The target is a DUF3168 domain-containing protein from Burkholderiaceae.

Target sequence: MLEIALCAALDALADGRVFPDTAPEGVQRPFITFQAVGGQSNVVMAGPGEARNARVQINVWANTRLGAGALMERVRATVCDRTKAGSLNGTPIGEPDWLHEDDTDWYGSRMDFSLWYSLQPNA

Starting nanobody, numbered sequentially along the chain: QVQLVESGGGLVQAGGSLRLSCAASERTFSIFFMGWFRQAPGKEREFVAAIMWSDGSTDYADSVKGRFTISRDNNKNTISLQMNSLKPEDTAVYYCAAMVRDPKGGRYVYNKHWGQGTQVTVSS

Folding the sequences together gives this model.
């Protein structure tokens, strides 16, 4: 469910180019990737669907450094705003890092988030 | 090459029902999840519902919970969306989406595919 919730929340920011782990070869910029990198597994029993926590690394890639930075700020505003994040509840961890791919000359920004989400088993 | 084919759209009066279907044409890869998005005129595309292929877990937008049901066909790469108690605000083009994994290599490479869309119109 975490992967679905992230793809749903971030879809409009990169015209649907939101992927777990690794983007496909030849993907158009800008695009967004994410990877769960750990987290506190705190279960909150509030009825159907248990709440869980994950630490998620979100990466954005763009043609310019300014473009990558601007996209990451929109990502933060989206996942950390309860009215925009859908079923997610996010808080940022630290400050964004910038990235540069030497071989492709792509500009990226990386930031970790603490995301709360619900498990909704098959009905 | 994955192609998604939607069907089942149409015109229905408020309070009515429709069932959408989406079939994936390729079978040489693993589906991670499939789902539905919709886009009304002048609005951004929004999530509707999705189902995880590994365990059948579902997720729904708040606006459709209790009215829409997503399901999958265990024998094929096919999902359906049963839409009940339709409202005029459900009027949109409905797009099928699939996130698939490439079975080759030591790492997962994910690809997202979109259907061409099917129109749903709910009249008052």

Every structure and binding outcome here is a computational prediction, not a measurement.

## Mutant 1

The binder's Asp55 and Gly56, in CDR2, only graze target Asn122. What do D55F and G56D do?

Prediction: The modelled interface deteriorates, and the nanobody has no reliable placement. Such faint original contacts do not explain why. The starting design remains the running best.

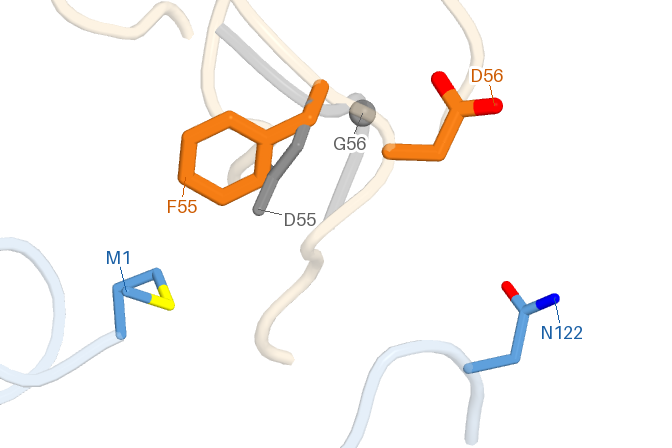
D55F and G56D near target Met1 and Asn122, with old side chains gray, new ones orange and target residues blue. Here and below, any dashes link polar atoms that lie close in one sampled model; some don't hold up in repeat predictions, and the text doesn't count them.

## Mutant 2

Binder Gly56 brushes target Asn122, while Asp59 rests against Ile4. How do G56L and D59S fare?

Prediction: The modelled interface is about as good as before, and neither substitution is kept. Leu56 still only brushes Asn122, and the shorter Ser59 skims Met1 and Ile4.

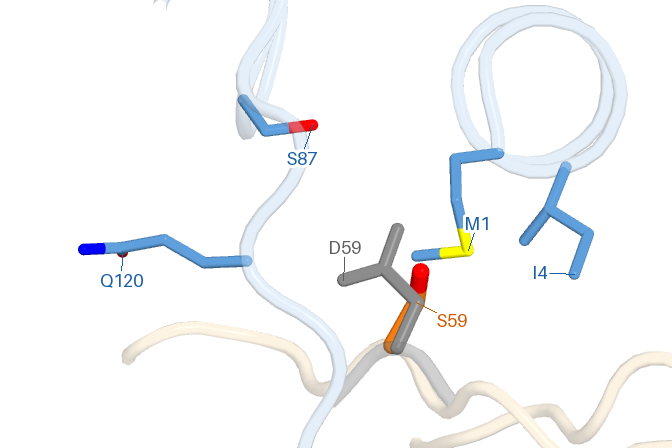
D59S with target Met1, Ile4, Ser87 and Gln120.

## Mutant 3

Binder Ser57 lightly touches target Met1, Gln120 and Asn122. What follows from S57L?

Prediction: The modelled interface improves, making this the running best. Leu57 packs against Met1, probably because its longer, nonpolar side chain suits methionine. Binder Lys112 also gains a hydrogen bond to the target's Gly16 backbone.

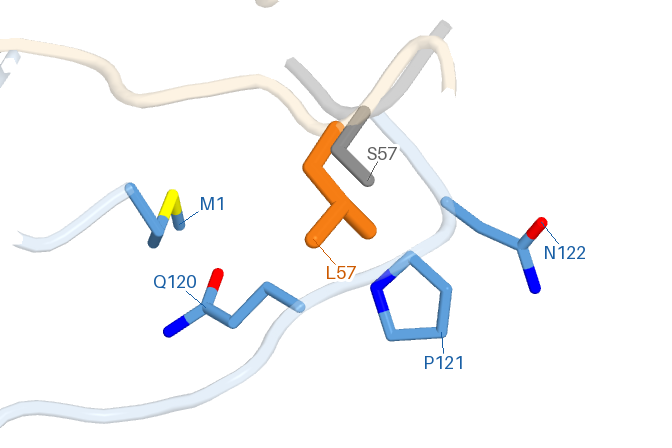
S57L with target Met1, Gln120, Pro121 and Asn122.

## Mutant 4

Binder Thr58 grazes target Met1, Gln120 and Asn122, and Tyr110 in CDR3 lies against Pro20 and Asp21. What happens with T58I and Y110I?

Prediction: The modelled interface deteriorates sharply, leaving no dependable pose. Aromatic rings stack well on proline, so losing tyrosine may matter, but the two substitutions cannot be separated.

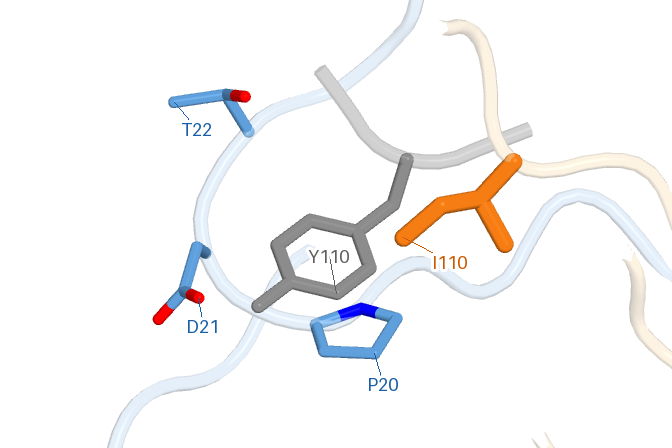
Y110I with target Pro20, Asp21 and Thr22.

## Mutant 5

What does Y110K alone do to the binder's contact with target Pro20 and Asp21?

Prediction: A large deterioration follows, with no trustworthy model of the complex. Lysine could in principle pair with Asp21, but a flexible, charged chain is probably a poor replacement for tyrosine against Pro20.

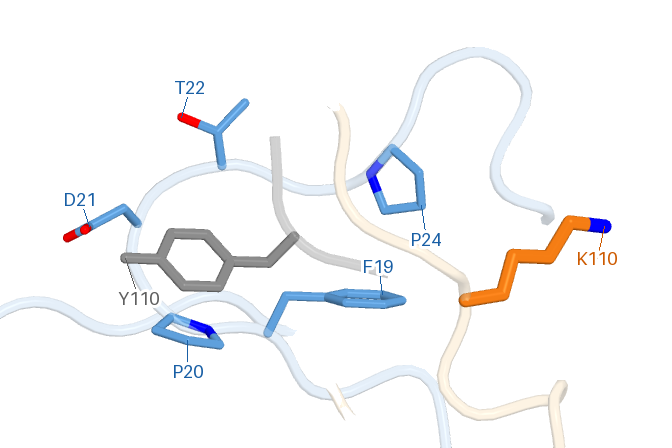
Y110K, overlaid on the earlier pose, with target Phe19, Pro20, Asp21 and Pro24.

## Mutant 6

Binder Leu57 contacts target Met1, and Asn111 contacts Pro24. How does the pair L57F and N111A perform?

Prediction: The modelled interface deteriorates greatly, and the binder's position is uncertain. Phenylalanine may fit poorly beside Met1, or alanine may be too small to cover Pro24.

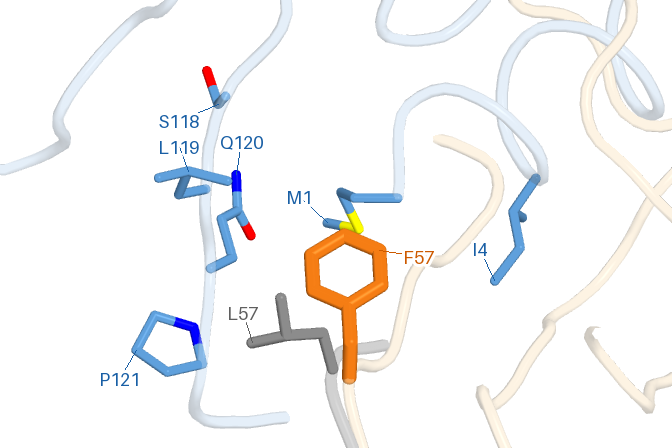
L57F, overlaid on the earlier pose, with target Met1, Ile4, Leu119 and Gln120.

## Mutant 7

Binder Lys112 hydrogen-bonds to the backbone of target Gly16. What is the effect of K112Q?

Prediction: This substitution makes the modelled interface deteriorate severely, and no convincing pose emerges. Glutamine can also donate hydrogen bonds, so the difficulty may lie in where its amide ends up.

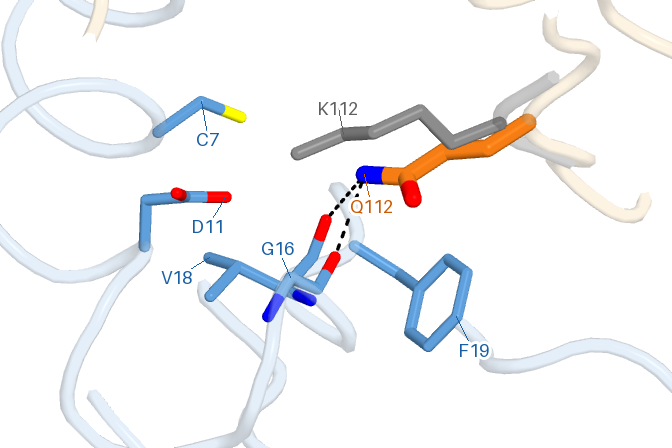
K112Q with target Asp11, Gly16 and Phe19.

## Mutant 8

Binder Gly56 has no consistent target contact, and Leu57 sits against Met1. What comes of G56I with L57R?

Prediction: The modelled interface deteriorates. Ile56 reaches target Asn122, Arg57 lies on Met1 and Leu119, and binder Met52 gains a Met1 contact while Asp59 loses one. Arginine's charge may be unwelcome between these nonpolar neighbours.

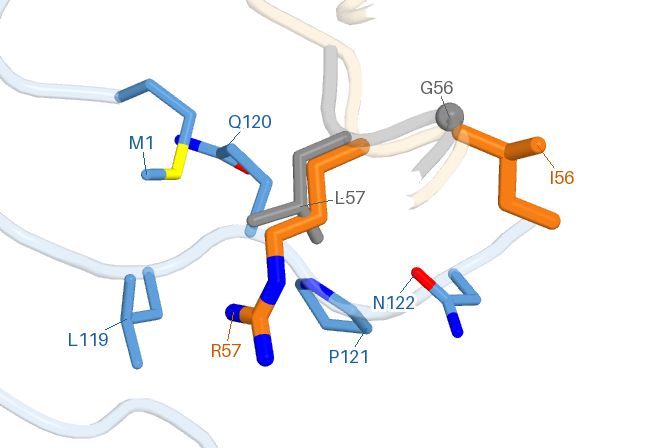
L57R and G56I with target Met1, Leu119 and Asn122.

## Mutant 9

Binder Met52 touches target Ile4, Leu57 touches Met1, and Tyr110 touches Pro20 and Asp21. What do M52R, L57Y and Y110L do together?

Prediction: No credible arrangement is found, and the modelled interface deteriorates badly. Three packing residues change at once, so the cause is unclear, though a charge beside hydrophobic Ile4 is one candidate.

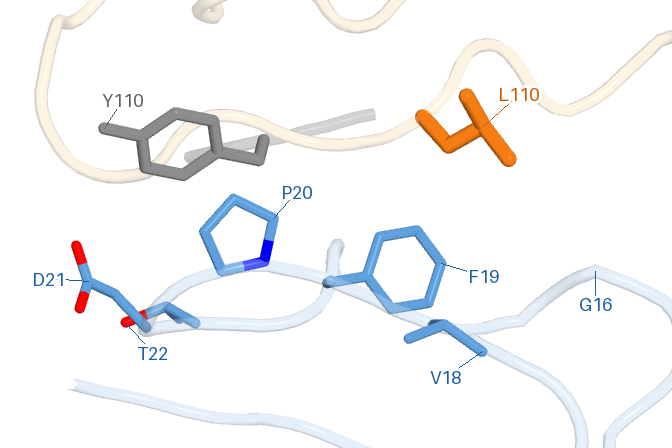
Y110L, overlaid on the earlier pose, with target Phe19, Pro20 and Asp21.

## Mutant 10

Binder Thr58 skims target Met1, Gln120 and Asn122, while Asn111 rests on Pro24. How do T58H and N111D fare?

Prediction: The modelled interface improves, and both substitutions join S57L in the running best. His58 packs against Gln120, Asp111 keeps the Pro24 contact, and binder Met52 now meets Met1. Histidine's broader surface may help, and aspartate preserves asparagine's shape, but neither is tested alone.

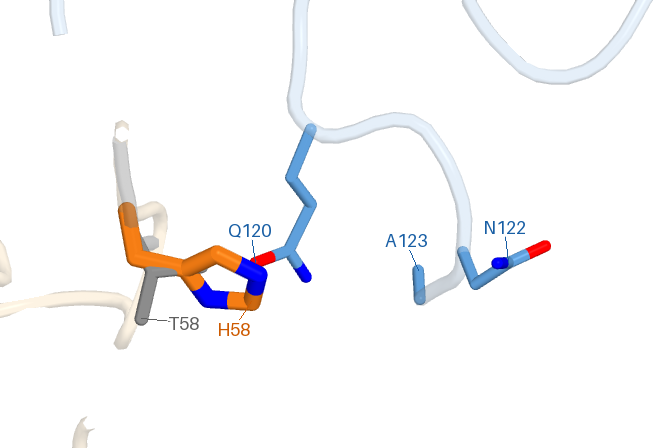
T58H with target Gln120, Asn122 and Ala123.

## Mutant 11

Binder Asp59 now touches target Met1 and hydrogen-bonds to Ser87, while Tyr110 covers Pro20 and Asp21. What follows from D59W and Y110F?

Prediction: The modelled interface deteriorates steeply. Trp59 spreads over Met1, Ile4, Ala5, Ser87, Ser118 and Gln120 but loses the hydrogen bond, and Phe110 retains only Pro20. Binder Glu44 gains Ala12, while Phe32, Met52 and Met99 lose Pro20, Met1 and Phe19 respectively. The bulky tryptophan may shift the binder, although the missing tyrosine hydroxyl could also matter.

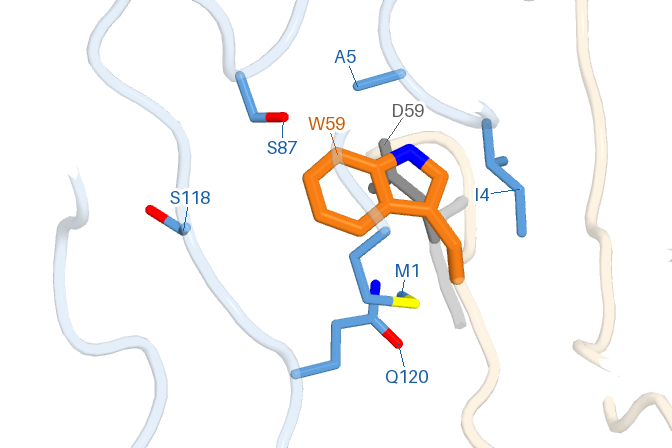
D59W with target Met1, Ile4, Ser87 and Gln120.

## Mutant 12

Binder Ala50 meets target Ile4 and Asp111 meets Pro24, while Lys112 forms a salt bridge with Asp11 and a hydrogen bond to Gly16. What happens with A50T, D111K and K112H?

Prediction: The deterioration is large, and the modelled complex has no settled pose. Crowding at Ile4, the charge reversal beside Pro24 or disturbed bonding at Gly16 could each contribute.

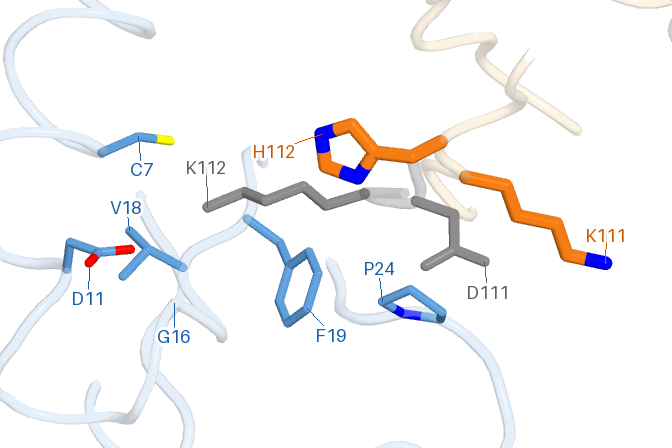
K112H and D111K with target Asp11, Gly16 and Pro24.

## Mutant 13

Binder Phe32 in CDR1 contacts target Glu3 and Pro20, and Met99 in CDR3 contacts Phe19 and Pro20. What do F32L and M99V do?

Prediction: The modelled interface deteriorates markedly. Leu32 keeps both contacts, but Val99 reaches only Pro20. Binder Leu57 loses a contact with Gln120, and Lys112 its bond to Gly16. Valine may simply be too short to reach Phe19.

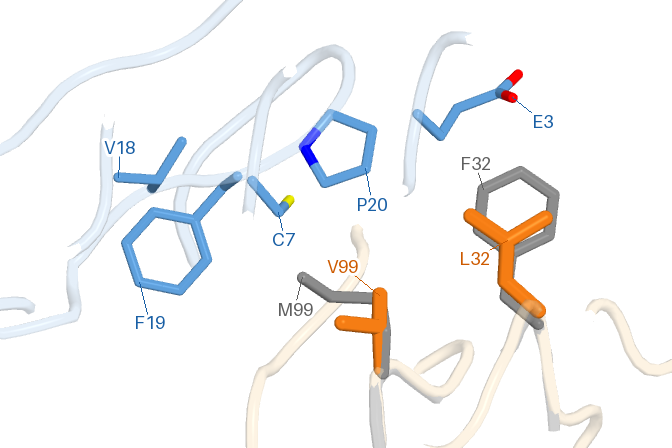
M99V and F32L with target Glu3, Phe19 and Pro20.

## Mutant 14

Binder Ile51 just brushes target Ile4, and Lys112 engages Asp11 and the Gly16 backbone. How does I51E with K112N perform?

Prediction: The modelled interface improves, and the running best takes both substitutions. Asn112 gives up the salt bridge but keeps the Gly16 bond and packs against Phe19. Glu51 stays marginal, and binder Glu44 gains Ala12. Asparagine may place its amide better than the longer glutamine does, though this pair does not isolate it.

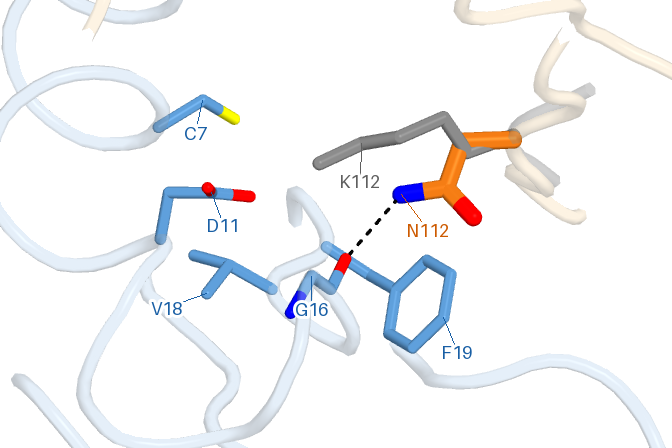
K112N with target Asp11, Gly16 and Phe19.

## Mutant 15

Binder Ala50 lies against target Ile4, and Tyr110 against Pro20. What comes of A50L and Y110F?

Prediction: The modelled interface deteriorates heavily, and the binder cannot be placed with confidence. Leucine may crowd Ile4. Y110F also appears in mutant 11, so the hydroxyl may matter even when the ring is kept.

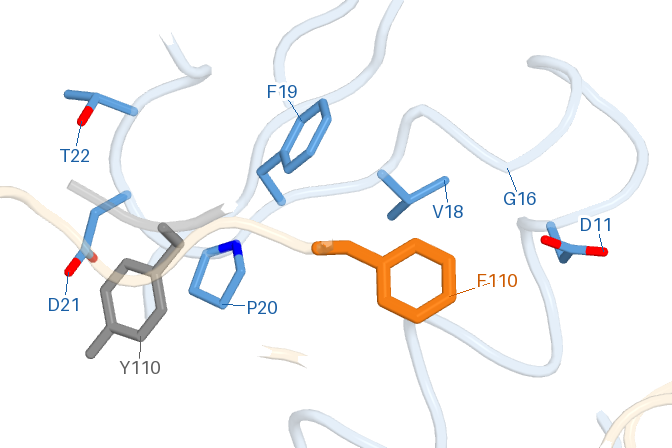
Y110F, overlaid on the earlier pose, with target Phe19, Pro20 and Asp21.

## Mutant 16

Binder Phe32 contacts target Glu3 and Pro20, Glu51 grazes Ile4, and Lys104 has no lasting contact. What follows from F32L, E51I and K104S?

Prediction: The modelled interface improves, giving a new running best. Leu32 touches only Glu3, the restored Ile51 grazes Ile4, Ser104 makes no steady contact, and Asn112 loses Phe19. These contacts do not explain the gain. Since F32L is tolerated here, M99V becomes the likelier culprit in mutant 13.

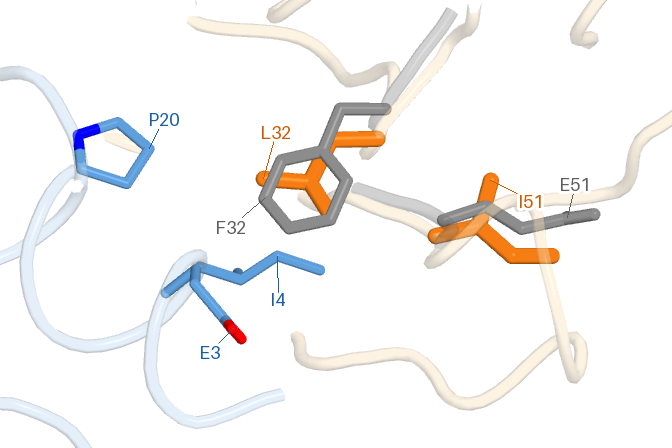
F32L and E51I with target Glu3, Ile4 and Pro20.

## Mutant 17

Binder Asp111 rests on target Pro24. What is the effect of D111G?

Prediction: The modelled interface deteriorates sharply. Gly111 only skims Phe19 and Pro24. Removing the side chain probably costs packing and may loosen CDR3.

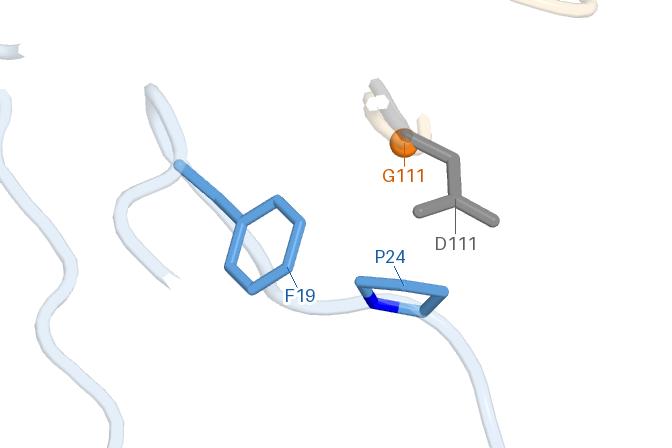
D111G with target Phe19 and Pro24.

## What this target wants

The best design overall is mutant 16, carrying F32L, S57L, T58H, K104S, N111D and K112N. Its modelled interface is far better than the starting one, though predicted with only moderate confidence.

Final sequence: QVQLVESGGGLVQAGGSLRLSCAASERTFSILFMGWFRQAPGKEREFVAAIMWSDGLHDYADSVKGRFTISRDNNKNTISLQMNSLKPEDTAVYYCAAMVRDPSGGRYVYDNHWGQGTQVTVSS

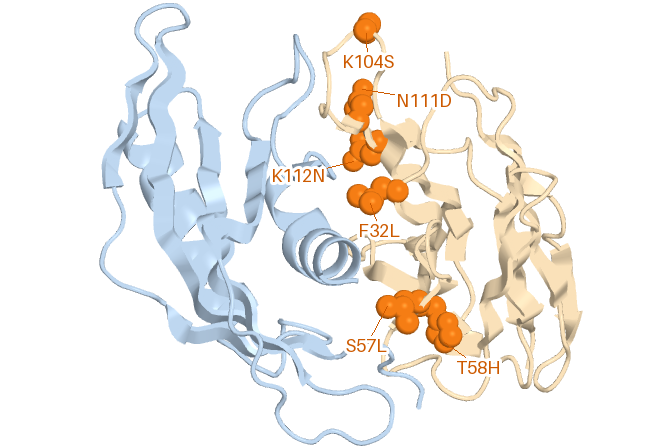
The final complex, with the target pale blue, the binder pale orange and side chains that differ from the start as orange spheres.

The predictions favor mostly nonpolar cover for the target helix bearing Ile4, Cys7 and Ala8, supplied by binder Phe33, Phe37, Phe47, Ala50 and Met52. Binder Arg45 pairs with target Asp11. Most of these positions are never varied, so their support comes from contacts alone.

In CDR2, the predictions favor leucine at 57, which ends up against target Leu119 and Gln120. Asp59 hydrogen-bonds to Ser87, although a mutant with serine there fares about equally well.

In CDR3, they favor methionine at 99 against target Phe19 and Pro20, tyrosine at 110 on Pro20, aspartate or asparagine at 111 on Pro24, and asparagine or lysine at 112 bonding to the Gly16 backbone.

The clearest substitutions to avoid are Y110K, D111G and K112Q, each predicted to be harmful alone. Every mutant that replaces Tyr110, enlarges Ala50, shortens Met99 or puts an aromatic residue or arginine at 57 also deteriorates, though mostly with other substitutions present. Extra contacts alone do not ensure a better modelled interface.